Substitutions in a minibinder against a Mop domain-containing protein

The target was a Mop domain-containing protein from Hyphomicrobiales, possibly just one domain of it. The binder was a 73-residue minibinder. All structures and all changes in binding were computed, not measured.

Target sequence: MLDKTTPLFAQTHHYVSIFPARVLRHEPEAGLSTLFFAGGELRVPMVDAIVGTAIEVEIDARDVSIALSRPMDVSILNRLPGTIVELDFLPPPFTRARLSLGGARVDALITHESVERLALVEGLSAWAMIKTVAVSGRTLDPDAAPFPRQWPTSGRTSRAPR

Starting binder sequence: MTREEVISVVEQAQEEVYGESEPNFPLNYMQYLDENDKLDATSMARLLAGLYQEAGVSEEEVKAALEEVLARQ

This is the structural model for those sequences.
Amino acid sequence: MLDKTTPLFAQTHHYVSIFPARVLRHEPEAGLSTLFFAGGELRVPMVDAIVGTAIEVEIDARDVSIALSRPMDVSILNRLPGTIVELDFLPPPFTRARLSLGGARVDALITHESVERLALVEGLSAWAMIKTVAVSGRTLDPDAAPFPRQWPTSGRTSRAPR
Amino acid sequence: MTREEVISVVEQAQEEVYGESEPNFPLNYMQYLDENDKLDATSMARLLAGLYQEAGVSEEEVKAALEEVLARQ
Repeated sequence: MLDKTTPLFAQTHHYVSIFPARVLRHEPEAGLSTLFFAGGELRVPMVDAIVGTAIEVEIDARDVSIALSRPMDVSILNRLPGTIVELDFLPPPFTRARLSLGGARVDALITHESVERLALVEGLSAWAMIKTVAVSGRTLDPDAAPFPRQWPTSGRTSRAPR
Repeated sequence: MTREEVISVVEQAQEEVYGESEPNFPLNYMQYLDENDKLDATSMARLLAGLYQEAGVSEEEVKAALEEVLARQ
């Protein structure tokens, strides 16, 4: 008798990377927006928010892939350079790889086979690859996005008129 | 270029065009390097102009400042 509430194929590891970002720009002709966070710039489907809006970004580790060199001939728009800072070997076949991306960290859920094939080790330079459709977000309190100061105080300085 | 070199160029350009800088803001500096390991002034200018949009300095003005600072090395 089959237990219909138990899937035949599933992984139960739920790792998400969550960080604040701001809307940096919109590219309406492409249908995309660019967000800025401590790990760099992130391309997403165009968001219905004005430039400067604070957004909490969430990226599932299942949606992060790793490349050892700058990815060139791939469809993935988000290619973020970083360093592997942790490899956590879970029960086979899974490994959680953690990449440092400047001021942020992102988790990738990969396989033991990929770790072996790519000879991944802590300290290795690598690229996080994240599809635009894999990024989700929700609005944040404007004060929750700390980097940089939200916008410079546009002081009325003695500089020439703009 | 190293992280410190990129940050120094960015801070100098910010001071020149905005009258102030944001030291030590979180920057994944490697995202802004070209294939020759040099700062890509175009992509950096796009970032700065976007972050400081209310200052009204164009992307091209920021790029010119970055290029000028780079040339002084």

The site ran from a hydrophobic patch formed by target Leu24, Phe36 and Trp151, past Gly39 and Glu41, to Pro81 and Arg70. The starting binder met it with its second helix and a long loop including Phe25, Pro26, Asn28 and Tyr32. Each step was compared with the parent, the best design up to that point.

Step 1 evaluated Q14L with E54G, and this binder was predicted to bind more weakly than the parent. Position 14, in the first helix, had no steady contact either way. Loop residue 54 went from grazing target Ser154 to grazing Gln150 and Trp151. The pose shifted, bringing the first helix against target Trp151 and Pro152 but costing binder Leu51 its packing on Trp151. The pair was dropped.

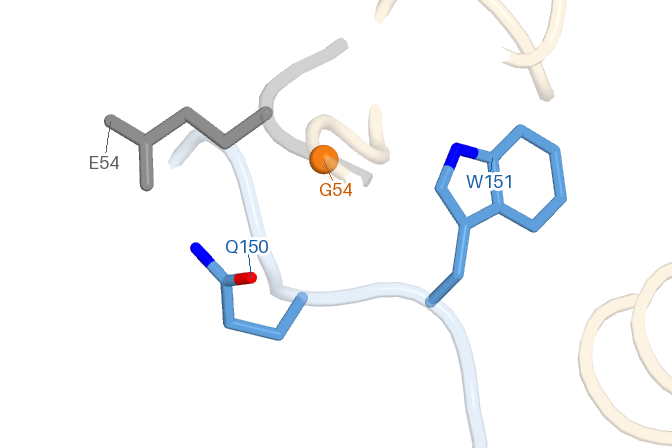
E54G beside target Gln150 and Trp151, with the old side chain gray, the new one orange and target residues blue. Each close-up shows one of several predicted models, with close polar atoms joined by dashes; only those that persist from model to model count as bonds in the text.

In step 2, R3E with M30R made the predicted interaction stronger. Position 3, in the first helix, stayed off the interface. In the loop, Arg30 packed on target Pro81 as methionine had, and added a hydrogen bond to the Gly82 backbone. The pose shifted, with binder Phe25 reaching target Trp151 and binder Pro26 reaching Phe36. The new bond was a plausible cause, though the substitutions came together. Both were carried forward.

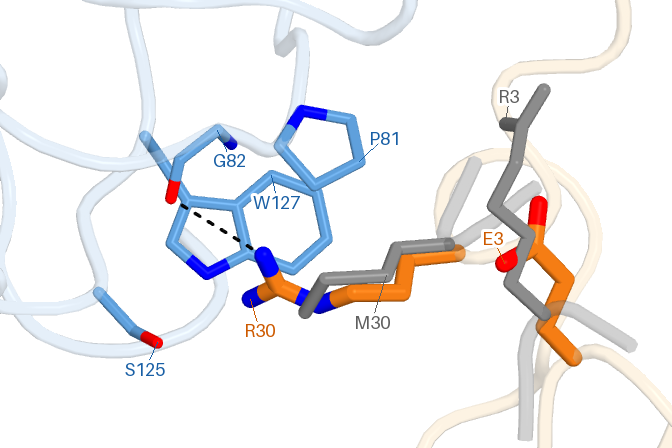
M30R and R3E, with target Pro81, Gly82, Ser125 and Trp127.

For step 3, the expectation was that L33D weakened binding greatly. Loop residue Leu33 had hydrogen-bonded through its backbone to target Arg70, and the variant could not be placed reliably. Aspartate has the same backbone, so the trouble may have been its charge near hydrophobic target residues such as Leu80 and Trp127. Leucine stayed.

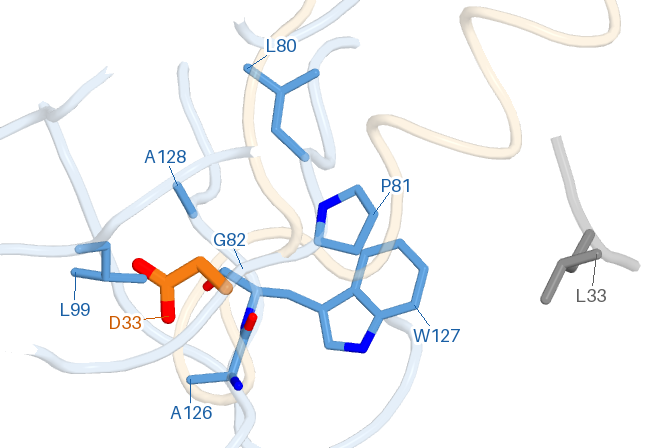
L33D laid onto the parent's pose, near target Leu80, Pro81 and Trp127.

Step 4 evaluated L47S, which was modelled as binding more weakly. From the second helix, Leu47 had packed on target Leu24 and Phe36. Serine hydrogen-bonded to target Glu41 instead, and binder Pro26 also lost Phe36. A small polar side chain apparently could not repay the lost hydrophobic cover, and it was discarded.

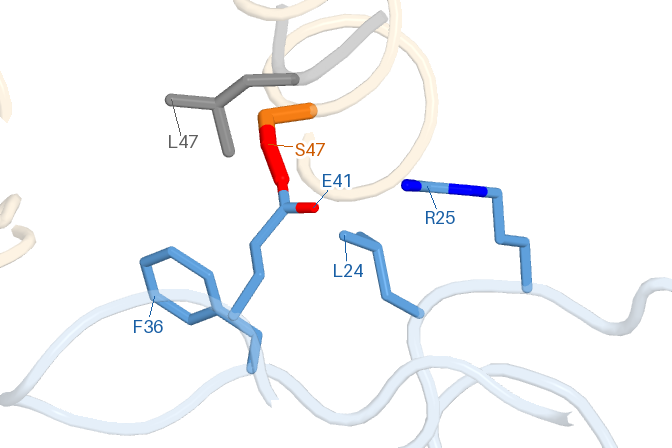
L47S with target Leu24, Arg25, Phe36 and Glu41.

In step 5, R30K with G50L made the computed interaction much weaker, leaving no dependable pose. Lysine kept the charge of Arg30 but lacked its branched hydrogen-bonding tip. Leucine added bulk in the second helix, where Gly50 had only brushed target Leu24. Either could have been responsible, and neither was kept.

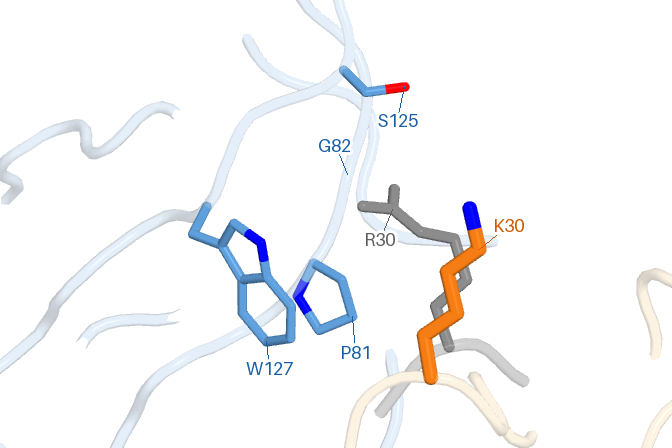
R30K with target Pro81, Gly82, Ser125 and Trp127.

In step 6, Y32R was expected to weaken binding sharply. Loop residue Tyr32 had both packed on and hydrogen-bonded to target Glu41. Arginine might seem a natural partner for glutamate, yet the complex became too uncertain to interpret. The ring's shape and the placement of its hydroxyl probably mattered more than opposite charge, and tyrosine remained.

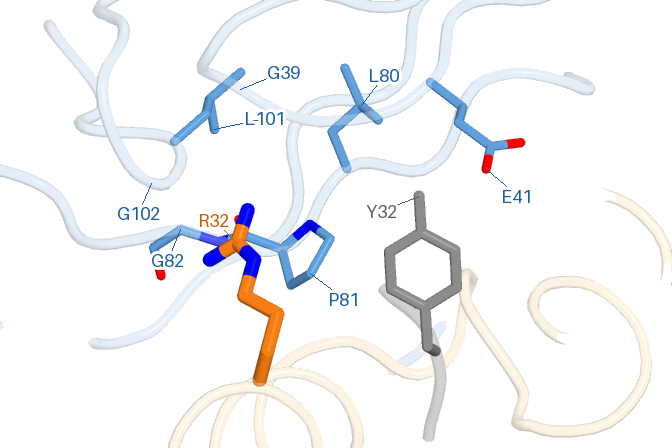
Y32R laid onto the parent's pose, near target Gly39, Glu41 and Pro81.

Step 7 evaluated R30L, and predicted binding fell below the parent's. Leucine still packed on target Pro81 but could not hydrogen-bond to Gly82. The pose shifted, and the contacts that binder Phe25 and Pro26 had gained in step 2 disappeared. This single substitution suggested that packing alone was not enough here, so arginine stayed.

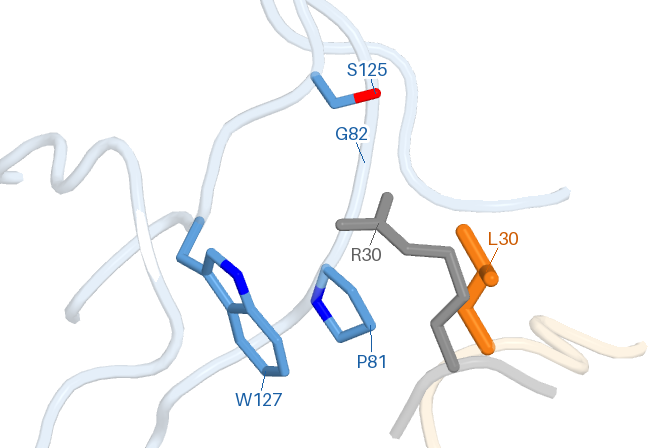
R30L with target Pro81, Gly82, Ser125 and Trp127.

In step 8, E11K with P23I made the modelled interaction stronger. Neither position 11 in the first helix nor position 23 in the loop held a steady contact, before or after. Elsewhere, binder Tyr18 packed on target Thr153, the binder Asn24 backbone hydrogen-bonded to Trp151, and binder Asn28 packed on Pro81. Removing a rigid proline may have let the loop settle, but the charge reversal could also have contributed. This became the parent.

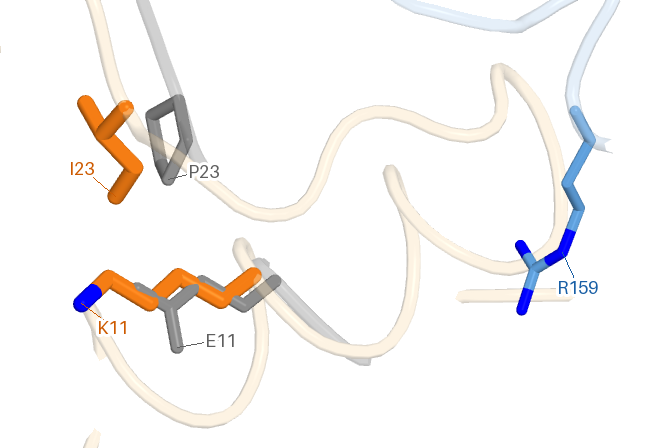
P23I and E11K, with target Arg159.

The prediction for step 9 was that E15Q with R30H weakened binding. In the first helix, Glu15 had made a backbone hydrogen bond to target Arg159, whereas glutamine only skimmed Ser158. His30 kept the packing on Pro81 but lost arginine's hydrogen bonds to target Gly82 and Arg70, perhaps for lack of reach. A new salt bridge from binder Arg46 to target Glu27 apparently did not compensate, and the pair was dropped.

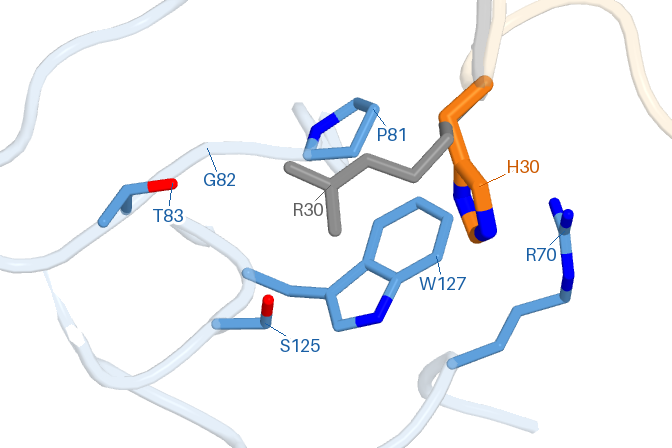
R30H with target Arg70, Pro81 and Gly82.

Step 10 evaluated R46Y, which was computed to bind far more weakly and gave no trustworthy pose. Arg46, in the second helix, had packed on target Arg25 and hydrogen-bonded to it through its own backbone, despite their like charges. Tyrosine removed that repulsion, but its stiff ring may have fitted less well than a flexible chain. Arginine was retained.

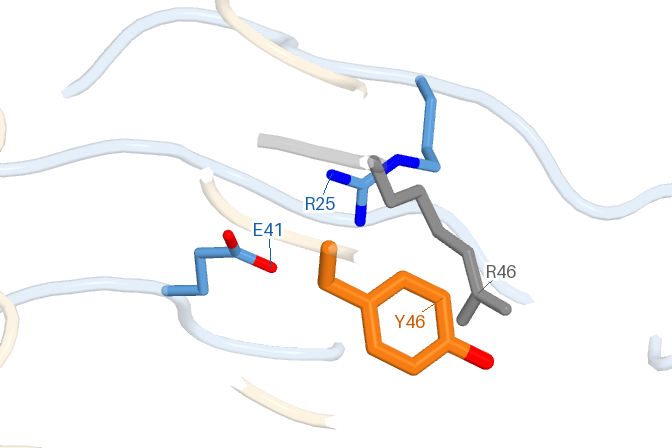
R46Y laid onto the parent's pose, near target Arg25 and Glu41.

In step 11, E20T with G50N made the predicted interaction neither stronger nor weaker. Loop residue 20 lost a faint contact with target Ser154. Asn50, reaching further than glycine, packed on target Leu24 and Arg25 and hydrogen-bonded to Arg25. Meanwhile binder Tyr18 lost its packing, and binder Asn24 and Arg46 lost their backbone bonds. Gains and losses seemed to cancel, and the parent stood.

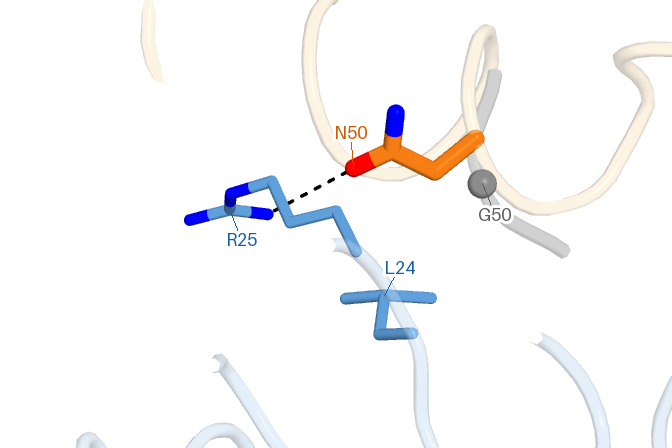
G50N with target Leu24 and Arg25.

In step 12, L33F with E54Y was expected to weaken binding considerably. Phe33 kept the backbone bond to target Arg70. Glu54 had packed on target Gln150 and bonded to it through its backbone, while tyrosine lay on Pro152 instead. The pose shifted, separating binder Asn24 and Phe25 from target Trp151 and binder Tyr18 from Thr153. Either ring might have forced the move, and both were discarded.

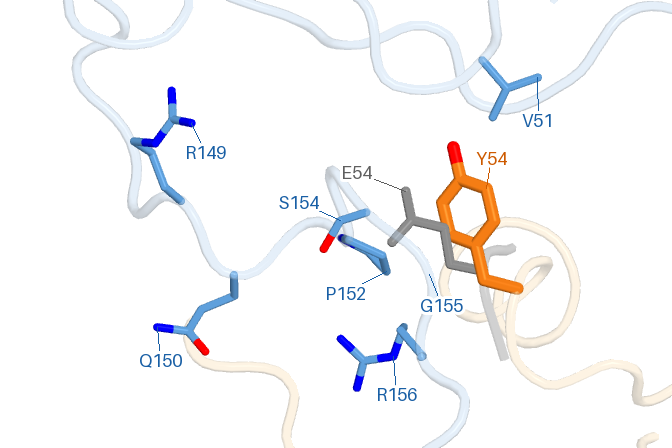
E54Y with target Gln150, Pro152 and neighbouring residues.

Step 13 evaluated Q31A, and this binder was predicted to bind more strongly. Loop residue Gln31 had packed on target Glu41 and Pro81 and hydrogen-bonded to the Glu41 backbone. Alanine kept only Pro81. Binder Tyr18 lost Thr153 and binder Asn28 lost its packing on Pro81, but the binder Asp34 backbone bonded to target Arg70 and binder Leu47 regained Leu24. The smaller side chain perhaps let the binder seat better. It was carried forward.

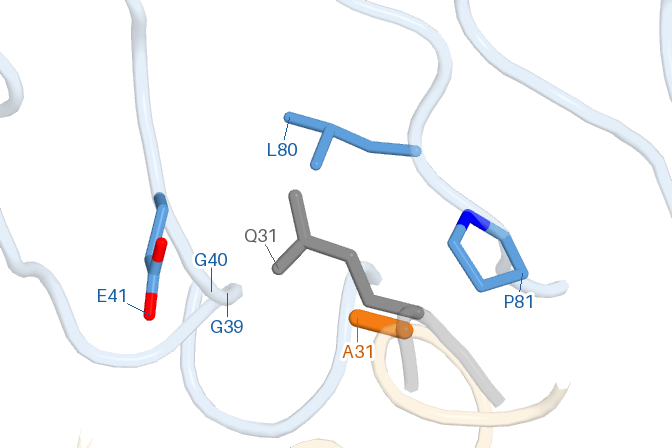
Q31A with target Gly40, Glu41 and Pro81.

In step 14, E20A left the computed interaction about as strong as the parent's. Both side chains merely grazed target Ser154, so the charge at this peripheral loop position seemed to matter little. The parent was unchanged.

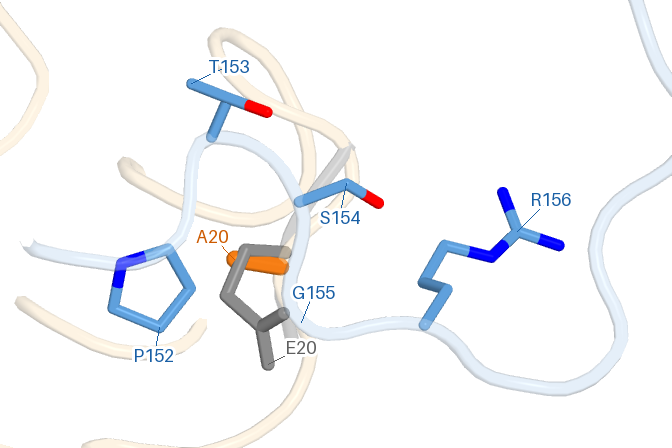
E20A beside target Ser154 and its neighbours.

The expectation for step 15 was that F25I with G56M weakened binding. Phe25 had packed on target Phe36, and isoleucine touched Phe147 and Trp151 as well. Loop position 56 had no steady contact in either form. The contacts did not explain the decline, though losing an aromatic ring or a flexible glycine might have. Neither was kept.

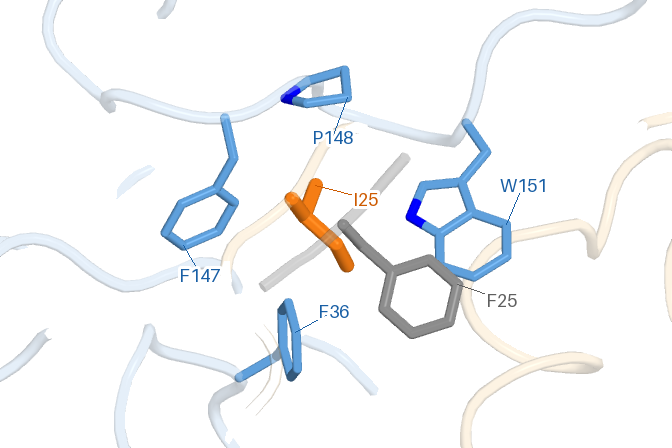
F25I with target Phe36, Phe147 and Trp151.

Step 16 evaluated Y18K with E61K, which was modelled as binding far more weakly, with no credible placement. Tyr18, in the first helix, had only brushed target Gly155 and Arg156, and Glu61, in the third, had no steady contact. Such slight contacts explained little. Added positive charge or a disturbed binder fold were possibilities, and the pair was dropped.

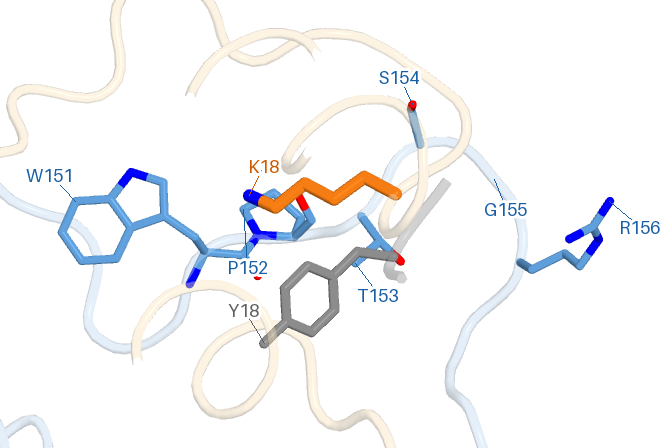
Y18K laid onto the parent's pose, near target Gly155 and Arg156.

In step 17, F25W with G50L made the predicted interaction much weaker. Trp25 left target Phe36 for Pro146 and Phe147, while Leu50 packed on Leu24 and Phe36. The pose shifted: binder Pro26 and Asn28 formed new backbone bonds, but Pro26 lost target Phe36 and Ala38, and binder Arg46 lost its bond to Arg25. The larger side chains may have crowded the patch, and neither was adopted.

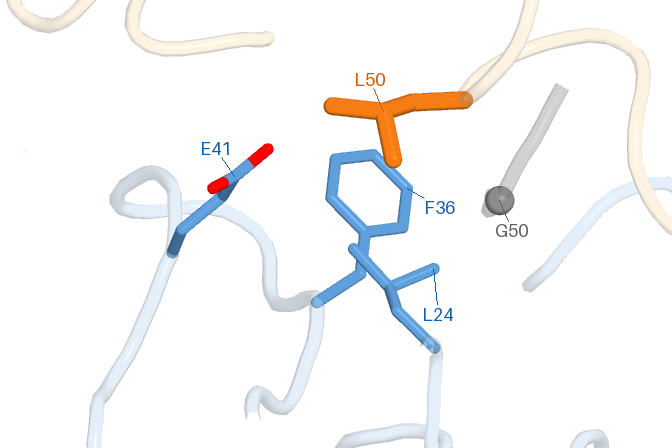
G50L with target Leu24, Phe36 and Glu41, the old binder laid onto the new pose.

In step 18, Q53S with E54D was expected to leave binding roughly unchanged. Position 53 gave up a faint contact with target Val51, and position 54 gained one with Gln150. Shorter polar side chains seemed tolerated at this loop edge, and the parent stood.

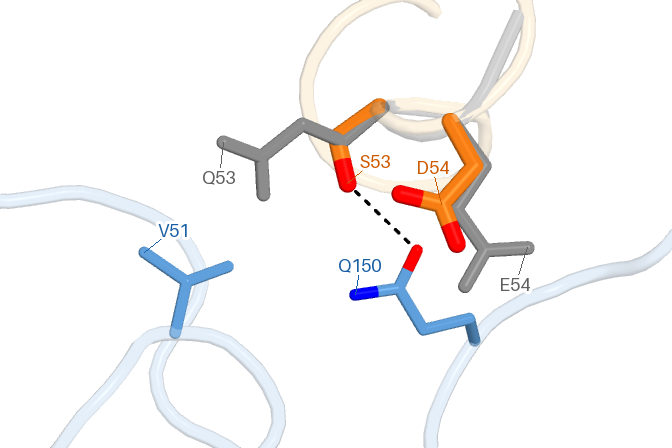
Q53S and E54D with target Val51 and Gln150.

Step 19 evaluated F25E with E59L, and predicted binding fell far below the parent's. Position 59, in the third helix, stayed off the interface. The binder took a different pose, with Glu25 leaving target Phe36 to pack on Gly103 and form a salt bridge with Arg105. A carboxylate probably suited the hydrophobic patch poorly, and the pair was discarded.

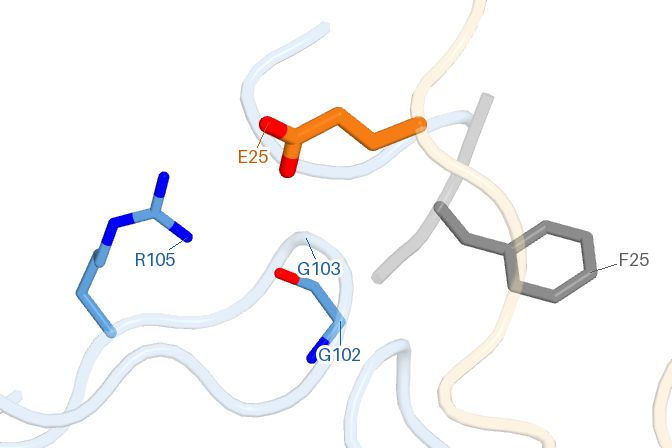
F25E with target Gly102, Gly103 and Arg105, the old binder laid onto the new pose.

The best design came from step 13 and carried R3E, E11K, P23I, M30R and Q31A. It was predicted to bind far better than the start, with a confidently modelled interface.

Final binder sequence: MTEEEVISVVKQAQEEVYGESEINFPLNYRAYLDENDKLDATSMARLLAGLYQEAGVSEEEVKAALEEVLARQ

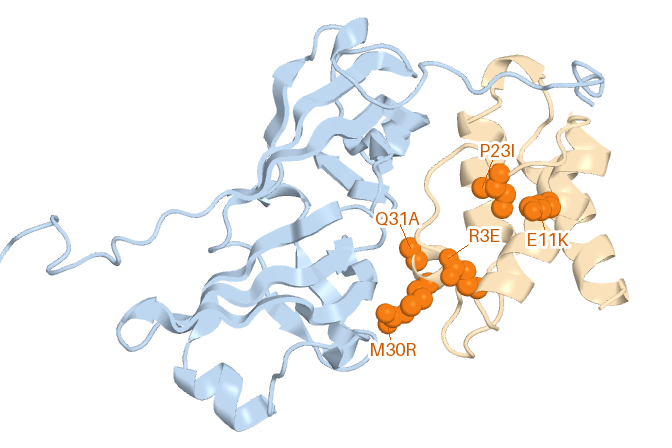
The final complex, with the target pale blue, the binder pale orange and substituted side chains as orange spheres.

Overall, the predictions favored hydrophobic cover of target Leu24, Phe36 and Trp151, supplied by binder Phe25, Pro26, Leu47 and Leu51. Along the loop, they favored arginine at 30 to reach the target Gly82 backbone, a small alanine at 31 against Pro81, tyrosine at 32 against Glu41, and leucine at 33. Binder Asn28, never varied, bonded to the target Gly39 and Pro81 backbones, while the backbones of binder Leu33 and Asp34 held target Arg70. Binder Arg46 was preferred to tyrosine despite facing target Arg25.

The predictions argued against serine at binder position 47, leucine at 30, arginine at 32 and aspartate at 33. Replacing Phe25 or putting leucine at 50 also fared poorly, though only ever alongside another substitution. Positions 20 and 53 appeared tolerant. Preserving the fit of the loop and second helix seemed to count for more than adding any one contact.